A nanobody against a staphylococcal YolD-like protein

The surface that this nanobody covers on its target, a YolD-like family protein from Staphylococcus, spans one face of a helix, neighbouring strands and loops, and a second helical segment. Leucines and isoleucines lie there among polar side chains and exposed backbone.

Target sequence: MQHYPNNSKRFNQYIIDQNKITRPVLSDDQLAELNIRLHEALQYAQPVEVKFYNNGFVDSVRLTIYRIDAINYEIDGYVYNQQQRQKISIFDILDIVLLP

Starting nanobody: EVQLVESGGGLVQPGGSLRLSCTTSTSTSGPVEMGWYRQAPGKQRELVASIDIFGVANYADSMKGRFTISRDNARNTVFLEMNNLTTEDTAVYYCNAKIYSRGGGVEDYWGQGTQVTVSS

The predicted pose of the binder on its target:
């Protein structure tokens, strides 16, 4: 009877680490567009899909944004169709797409 | 609550330079845009420059690269560097902060104003 040691957590972390990317750098034009979309989403309570840098990966989440925290440089939102809040650093935002 | 503290105004000769600063006090929700407006006697308040939370600046056309707005995120401070000043730049300069809220509200907060006088 053989039982292998449980190293799957370390192996999975090793694979994850090798697939990480560096933080993308956005142009001033891209940042200006993000600012416009962010304010429209907040002003009209329009749901958005936010793409953001997260510890080496690009993630996305669908949010309804209710606040922009310029002290901590974060957006605060509710995850679409869920009862969870999520905060995303302004500096991690890569794209904002307004949803119908 | 949001409070804005301005400094850096004063008297300067034509061709001179000034650097204005504005520090935002802490609050529960901060501004997404900060800027500088000015008002000369008998005129309406006009935008000079603004800078958004991403650090992207916007300038009124008449400022033509003589003025530079910047933001120090670590100190919650915005600056206006004014170069090659002329008598037409004489005005009270106001720091402004905008907070956008869900449902379409925009709240403006203003500093007390700082006098800039350009005179021979």
């Amino acid at each position: 009877m053989q039982h292998y040691p449980n190293n799957s957590k370390r192996f999975n972390q090793y694979i994850i680490d090798q697939n990480k990317i560096t933080r993308p750098v956005l142009s001033d034009d891209q940042l200006a567009e993000l600012n416009i979309r962010l304010h429209e989403a907040l002003q009209y309570a329009q749901p958005v899909e936010v793409k953001f840098y997260n510890n080496g990966f690009v993630d996305s989440v669908r949010l309804t944004i209710y606040r922009i925290d310029a002290i901590n440089y974060e957006i605060d939102g509710y995850v679409y169709n869920q009862q969870q809040r999520q905060k995303i650093s302004i500096f991690d935002i890569l794209d904002i797409v307004l949803l119908p | 609550e949001v409070q804005l503290v301005e400094s850096g105004g004063g008297l300067v000769q034509p061709g001179g330079s000034l650097r204005l600063s504005c520090t935002t006090s802490t609050s529960t929700s901060g501004p997404v845009e900060m800027g500088w407006y000015r008002q000369a006697p008998g005129k309406q308040r006009e935008l000079v420059a603004s800078i958004d939370i991403f650090g992207v600046a916007n300038y009124a056309d008449s400022m033509k690269g003589r003025f530079t707005i910047s933001r120090d995120n670590a100190r919650n401070t915005v600056f206006l560097e004014m170069n090659n000043l002329t008598t037409e730049d004489t005005a009270v300069y106001y720091c402004n902060a905008k907070i956008y809220s869900r449902g379409g509200g925009v709240e403006d907060y203003w500093g007390q104003g700082t006098q800039v006088t350009v005179s021979s």

Nothing here has been assayed: all structures and effects on binding are computed predictions. Residues are numbered sequentially along each chain, not by an antibody scheme.

At the outset, the binder's CDR1 lies by target I68, its CDR2 covers the target helix around L31 and N35, and its CDR3 reaches the far end near target Q43. Each round alters the parent, meaning the best design so far, and every replacement is in the binder.

Round 1. With Y100→I in CDR3, the modelled interface is likely worse than the parent's. The tyrosine rests against target H39, whereas the variant has no reliable placement on the target. Losing a ring-to-ring contact may be the cost in this setting. The parent stays.

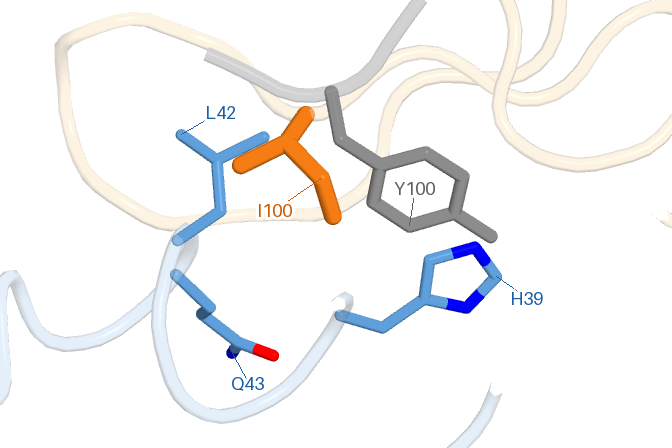
Y100→I beside target H39, L42 and Q43, with the old side chain gray, the new one orange and target residues blue. Throughout, dashed lines are the polar contacts of just the one model drawn; the discussion ignores those that don't recur across predictions.

Round 2. The predicted effect of V32→F + I53→F on binding is detrimental. In the parent, V32 of CDR1 touches target H39 and I68, and I53 of CDR2 touches target A70, Y73 and I90. Both replacements add bulk, but the variant's position is uncertain and neither can be blamed alone. The pair is dropped.

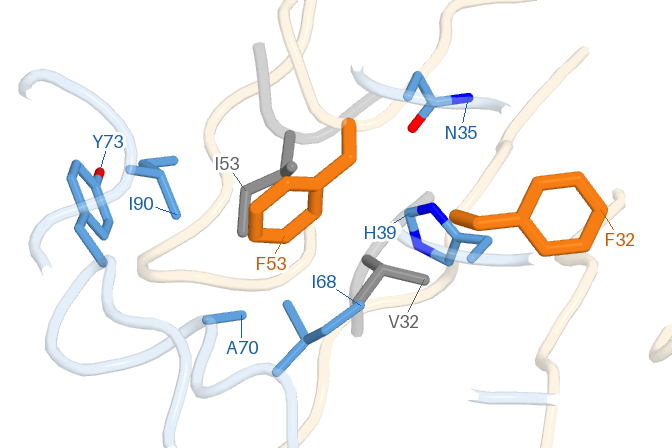
V32→F + I53→F among target N35, H39, I68, A70, Y73 and I90.

Round 3. Checked in silico, D52→N in CDR2 looks like an upgrade, and it is carried forward. The aspartate hydrogen-bonds to target N35; the asparagine still lies against that residue but gives up the bond. Elsewhere, binder Y100 gains a hydrogen bond to target H39 and a contact with target I68. Removing a charge without changing size may let the whole binder settle more comfortably.

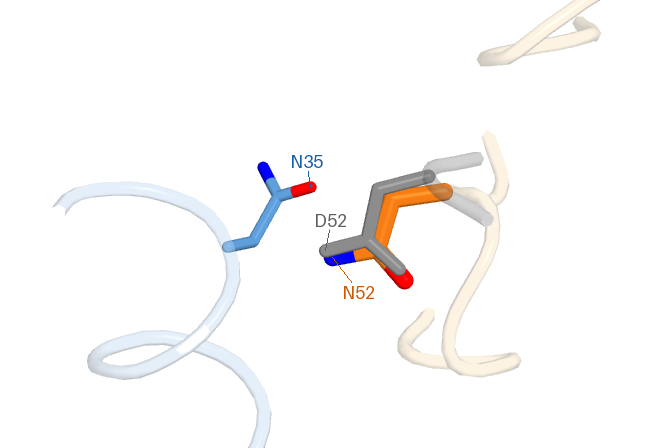
D52→N next to target N35.

Round 4. In the computational screen, I53→W + Y100→F is predicted to weaken binding greatly, and the parent stands. Tryptophan brings a double ring to the site bordered by target A70, Y73 and I90, while phenylalanine lacks the hydroxyl with which tyrosine can bond to target H39. Crowding and a lost bond are both plausible causes, but no dependable complex emerges to separate them.

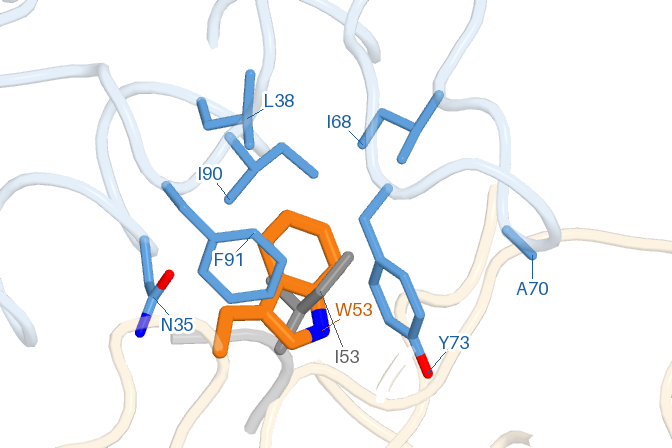
I53→W with target N35, L38, I68, A70, Y73, I90 and F91.

Round 5. The computed interface for F54→Y + Y100→I is likely better than the parent's, and both are kept. In CDR2, Y54 preserves the ring's contacts with target L31, L34, N35, L38 and I90, adds target F91, and hydrogen-bonds to the backbone of target I90. Tyrosine seems suited to a hydrophobic patch edged by a free backbone group. Binder I100 loses the bond to target H39 and trades target I68 for Q43, still touching H39 and L42. Binder N73, in the framework, gains a bond to the backbone of target A70. Round 1 points to Y54 as the helpful change, though that comparison had a different parent.

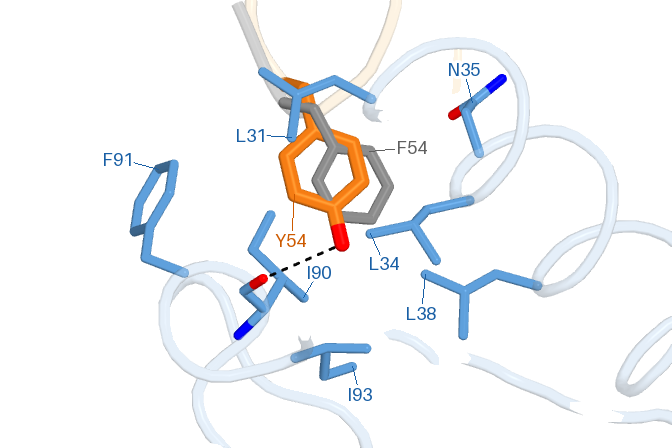
F54→Y among target L31, L34, N35, L38, I90, F91 and I93.

Round 6. The modelled effect of I53→F + V106→T on binding is unfavorable, so the pair is set aside. Binder F53 keeps target A70 and I90 and extends to H39 and I68, but the nanobody shifts: its V32 leaves target I68, and its S29 loses a backbone bond with target A70. The larger ring may be displacing CDR1. In CDR3, V106 only grazes target Q43, and the threonine finds no lasting partner.

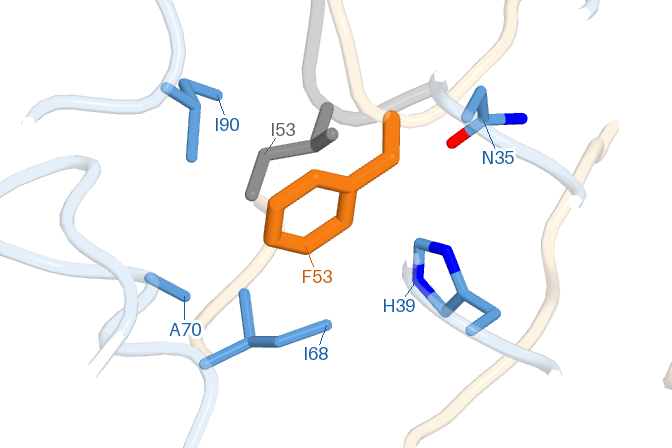
I53→F with target N35, H39, I68, A70 and I90.

Round 7. Examined in silico, V32→F + V106→T looks like an improvement and becomes the parent. Binder F32 retains target H39 and I68 and adds N35 and L38, apparently filling space between helix and strand that valine leaves open. Binder T106 now hydrogen-bonds to target H39 and Q43, and binder S29 to target R67. Each replacement has fared poorly alongside I53→F, which implicates that shared partner in rounds 2 and 6.

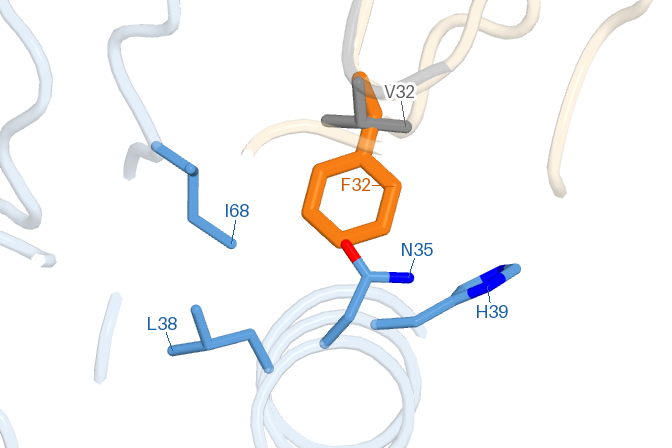
V32→F beside target N35, L38, H39 and I68.

Round 8. The screen predicts that N52→L + I53→V weakens binding sharply, and neither is kept. Leucine sets a hydrocarbon against polar target N35, and valine offers one carbon fewer to target A70 and I90. Either could spoil the fit, although the variant cannot be placed well enough to tell.

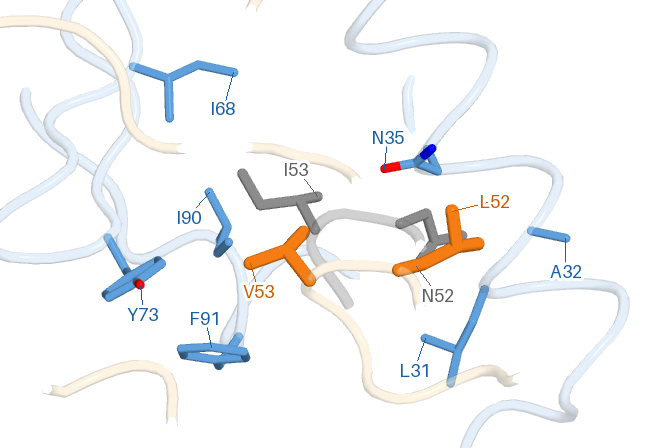
N52→L + I53→V with target L31, A32, N35, I68, Y73, I90 and F91.

Round 9. With S29→G + V56→R, the predicted interface is likely far worse than that of the parent, which stays. In CDR1, S29 bonds to target R67 and pairs backbone to backbone with target A70; glycine removes its hydroxyl and may loosen the loop. In CDR2, V56 rests on target D28 and L31. Arginine could in principle pair with that aspartate, but no convincing bound arrangement appears.

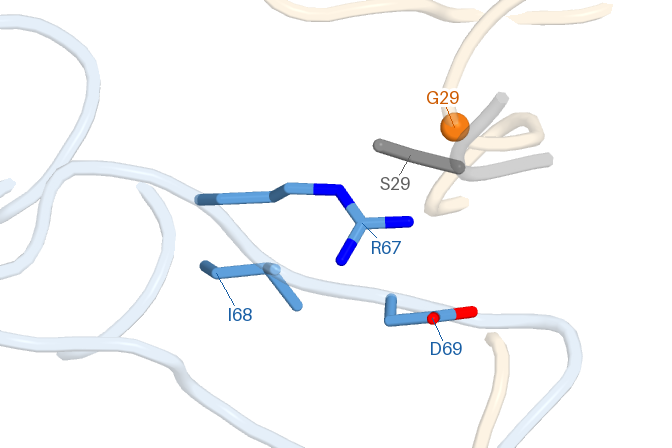
S29→G near target R67, I68 and D69, with the variant laid onto the parent's pose.

Round 10. The computed effect of S101→G + G103→Q on binding is strongly detrimental, and both are discarded. In the parent's CDR3, S101 only brushes target L42 and Q43, while G103 forms backbone hydrogen bonds with both. Neither new residue holds a contact, and distant binder S29 loses its bonds to target R67 and A70. Glycine at 103 may permit a turn that glutamine resists, though added flexibility at 101 could also contribute.

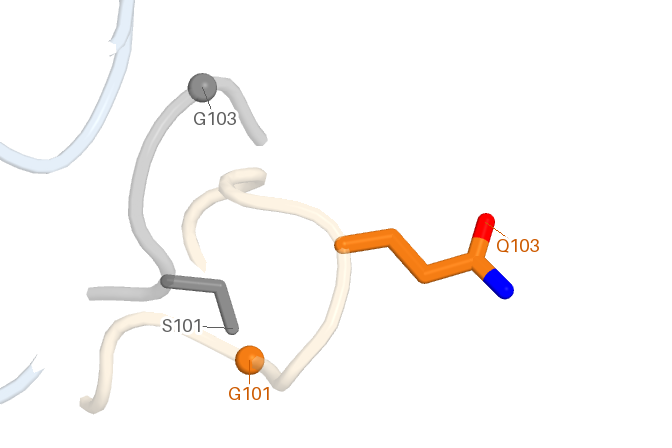
S101→G + G103→Q, with the parent laid onto the new pose and no target residue near enough to draw.

Round 11. In silico, F32→S + I53→S looks like a severe downgrade and goes no further. Small polar side chains replace the ring spanning target N35, L38, H39 and I68 and the branched chain against target A70 and I90. The variant finds no settled position, presumably because so much hydrophobic contact is gone.

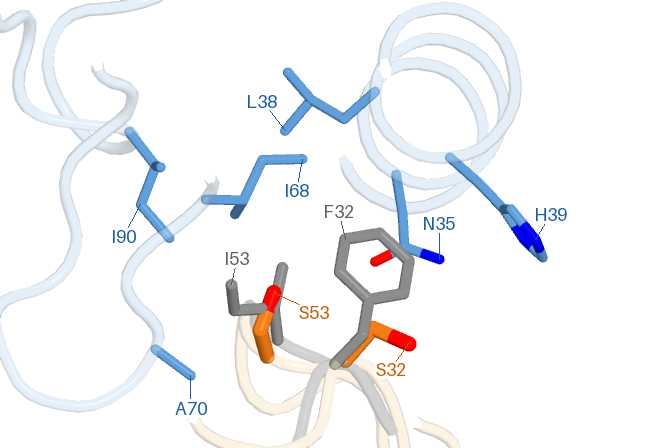
F32→S + I53→S with target N35, L38, H39, I68, A70 and I90, the variant laid onto the parent's pose.

Round 12. In the screen, G104→E + T106→L in CDR3 is predicted to strengthen binding, and both pass into the parent. Binder E104, like the glycine, hardly reaches target Q43. Binder L106 stays against target H39 but gives up the threonine's hydrogen bonds, and binder I100 loses touch with target Q43. The contacts do not explain the gain, and neither replacement can claim it alone.

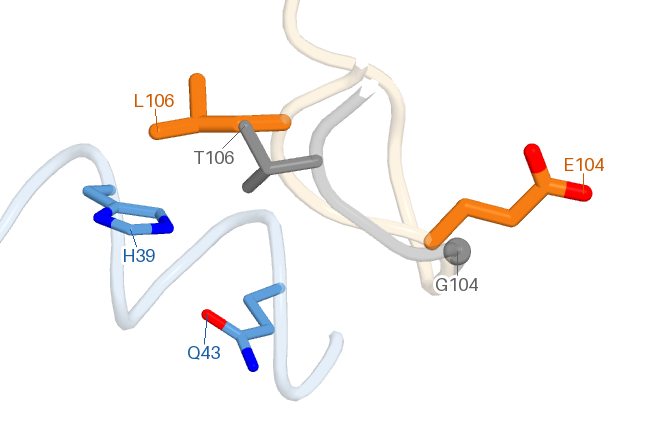
G104→E + T106→L beside target H39 and Q43.

Round 13. The modelled interface for N52→Y + G103→Y is likely much poorer than the parent's, so the pair is dropped. Large rings replace a compact amide against target N35 and the glycine whose backbone bonds to target L42. No trustworthy complex results. Together with rounds 8 and 10, this suggests limited tolerance at these positions, without isolating either.

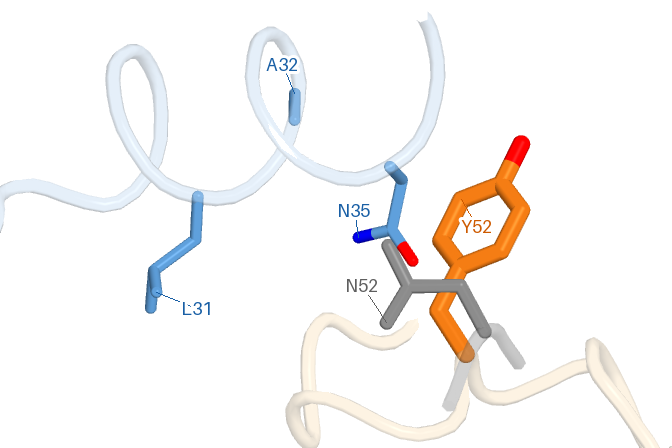
N52→Y beside target L31, A32 and N35.

Round 14. The predicted effect of R102→F in CDR3 on binding is highly unfavorable, and arginine stays. It lies along target L42, A45 and Y66 and hydrogen-bonds to the backbone of target I65. Phenylalanine keeps that packing and also touches target T64 and I65, but its ring cannot donate the bond. Binder S29 and N73 lose their bonds to target A70 as well, suggesting that the arginine helps align the whole interface.

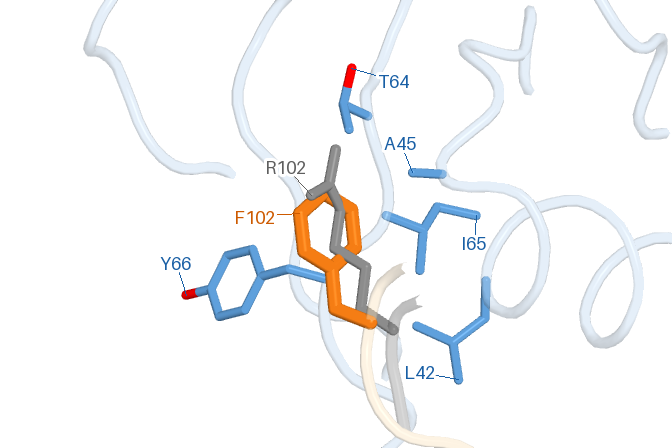
R102→F among target L42, A45, T64, I65 and Y66.

Round 15. Checked by computation, G30→Y + F32→I in CDR1 looks like a large step down, and the parent remains. Binder G30 skims target A70 and I71, and the tyrosine settles against A70. Binder I32 touches target I36 and H39 and bonds through its backbone to target N35, but lacks the ring's reach to target L38 and I68. Binder S29 also loses its bonds to target R67 and A70, so the loop appears to be reseated.

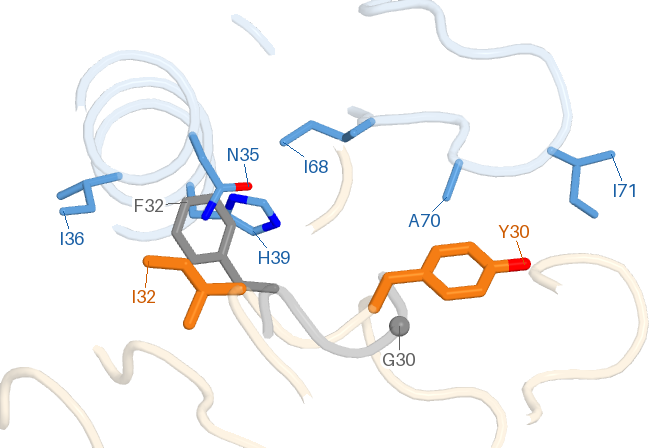
G30→Y + F32→I with target N35, I36, H39, I68, A70 and I71, the parent laid onto the new pose.

Round 16. The screen predicts weaker binding for G30→L, which is not kept. Unlike glycine, the leucine nestles against target I68, A70 and Y73 and makes a backbone bond with I68. However, binder S29 loses its bonds to target R67 and A70, the latter now pairing with binder T28, and binder F32 leaves target L38. A bulky residue here seems to pull CDR1 out of register, at a cost the new contacts do not repay.

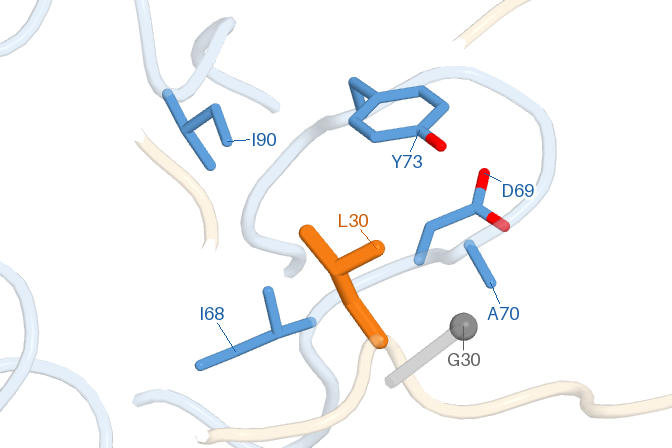
G30→L with target I68, D69, A70, Y73 and I90, the parent laid onto the new pose.

The best design overall comes from round 12 and is predicted to bind far better than the start, with a confidently modelled interface. It carries V32→F + D52→N + F54→Y + Y100→I + G104→E + V106→L.

Final nanobody: EVQLVESGGGLVQPGGSLRLSCTTSTSTSGPFEMGWYRQAPGKQRELVASINIYGVANYADSMKGRFTISRDNARNTVFLEMNNLTTEDTAVYYCNAKIISRGEGLEDYWGQGTQVTVSS

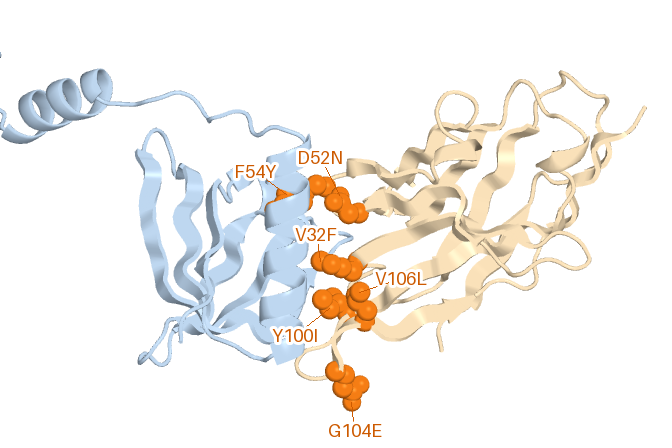
The final complex, with the target pale blue, the binder pale orange and side chains that differ from the start as orange spheres.

Against this target, the predictions favor a hydrophobic center held in register by hydrogen bonds to the target's backbone. At the center, they favor aromatic residues at binder positions 32 and 54: phenylalanine bridging target L38, H39 and I68, and tyrosine lying along the helix and bonding to target I90. Beside these, position 53 does best with isoleucine and position 52 with a compact, neutral amide. Aliphatic side chains at binder 100 and 106 cover target H39, although their individual benefit is unproven, and binder V56 covers target L31.

At the edges, the predictions favor binder S29 and N73 bonding around target A70, an arginine at 102 reaching the backbone of target I65, and glycines at 30 and 103, where the loops run close to the target. They disfavor bulk at 30 and phenylalanine in place of R102. On the evidence of paired replacements, they also disfavor rings or smaller residues at 53, shrinking F32, and giving up S29 or G103. Added local contact is generally a poor trade when it disturbs the backbone bonds that position the loops.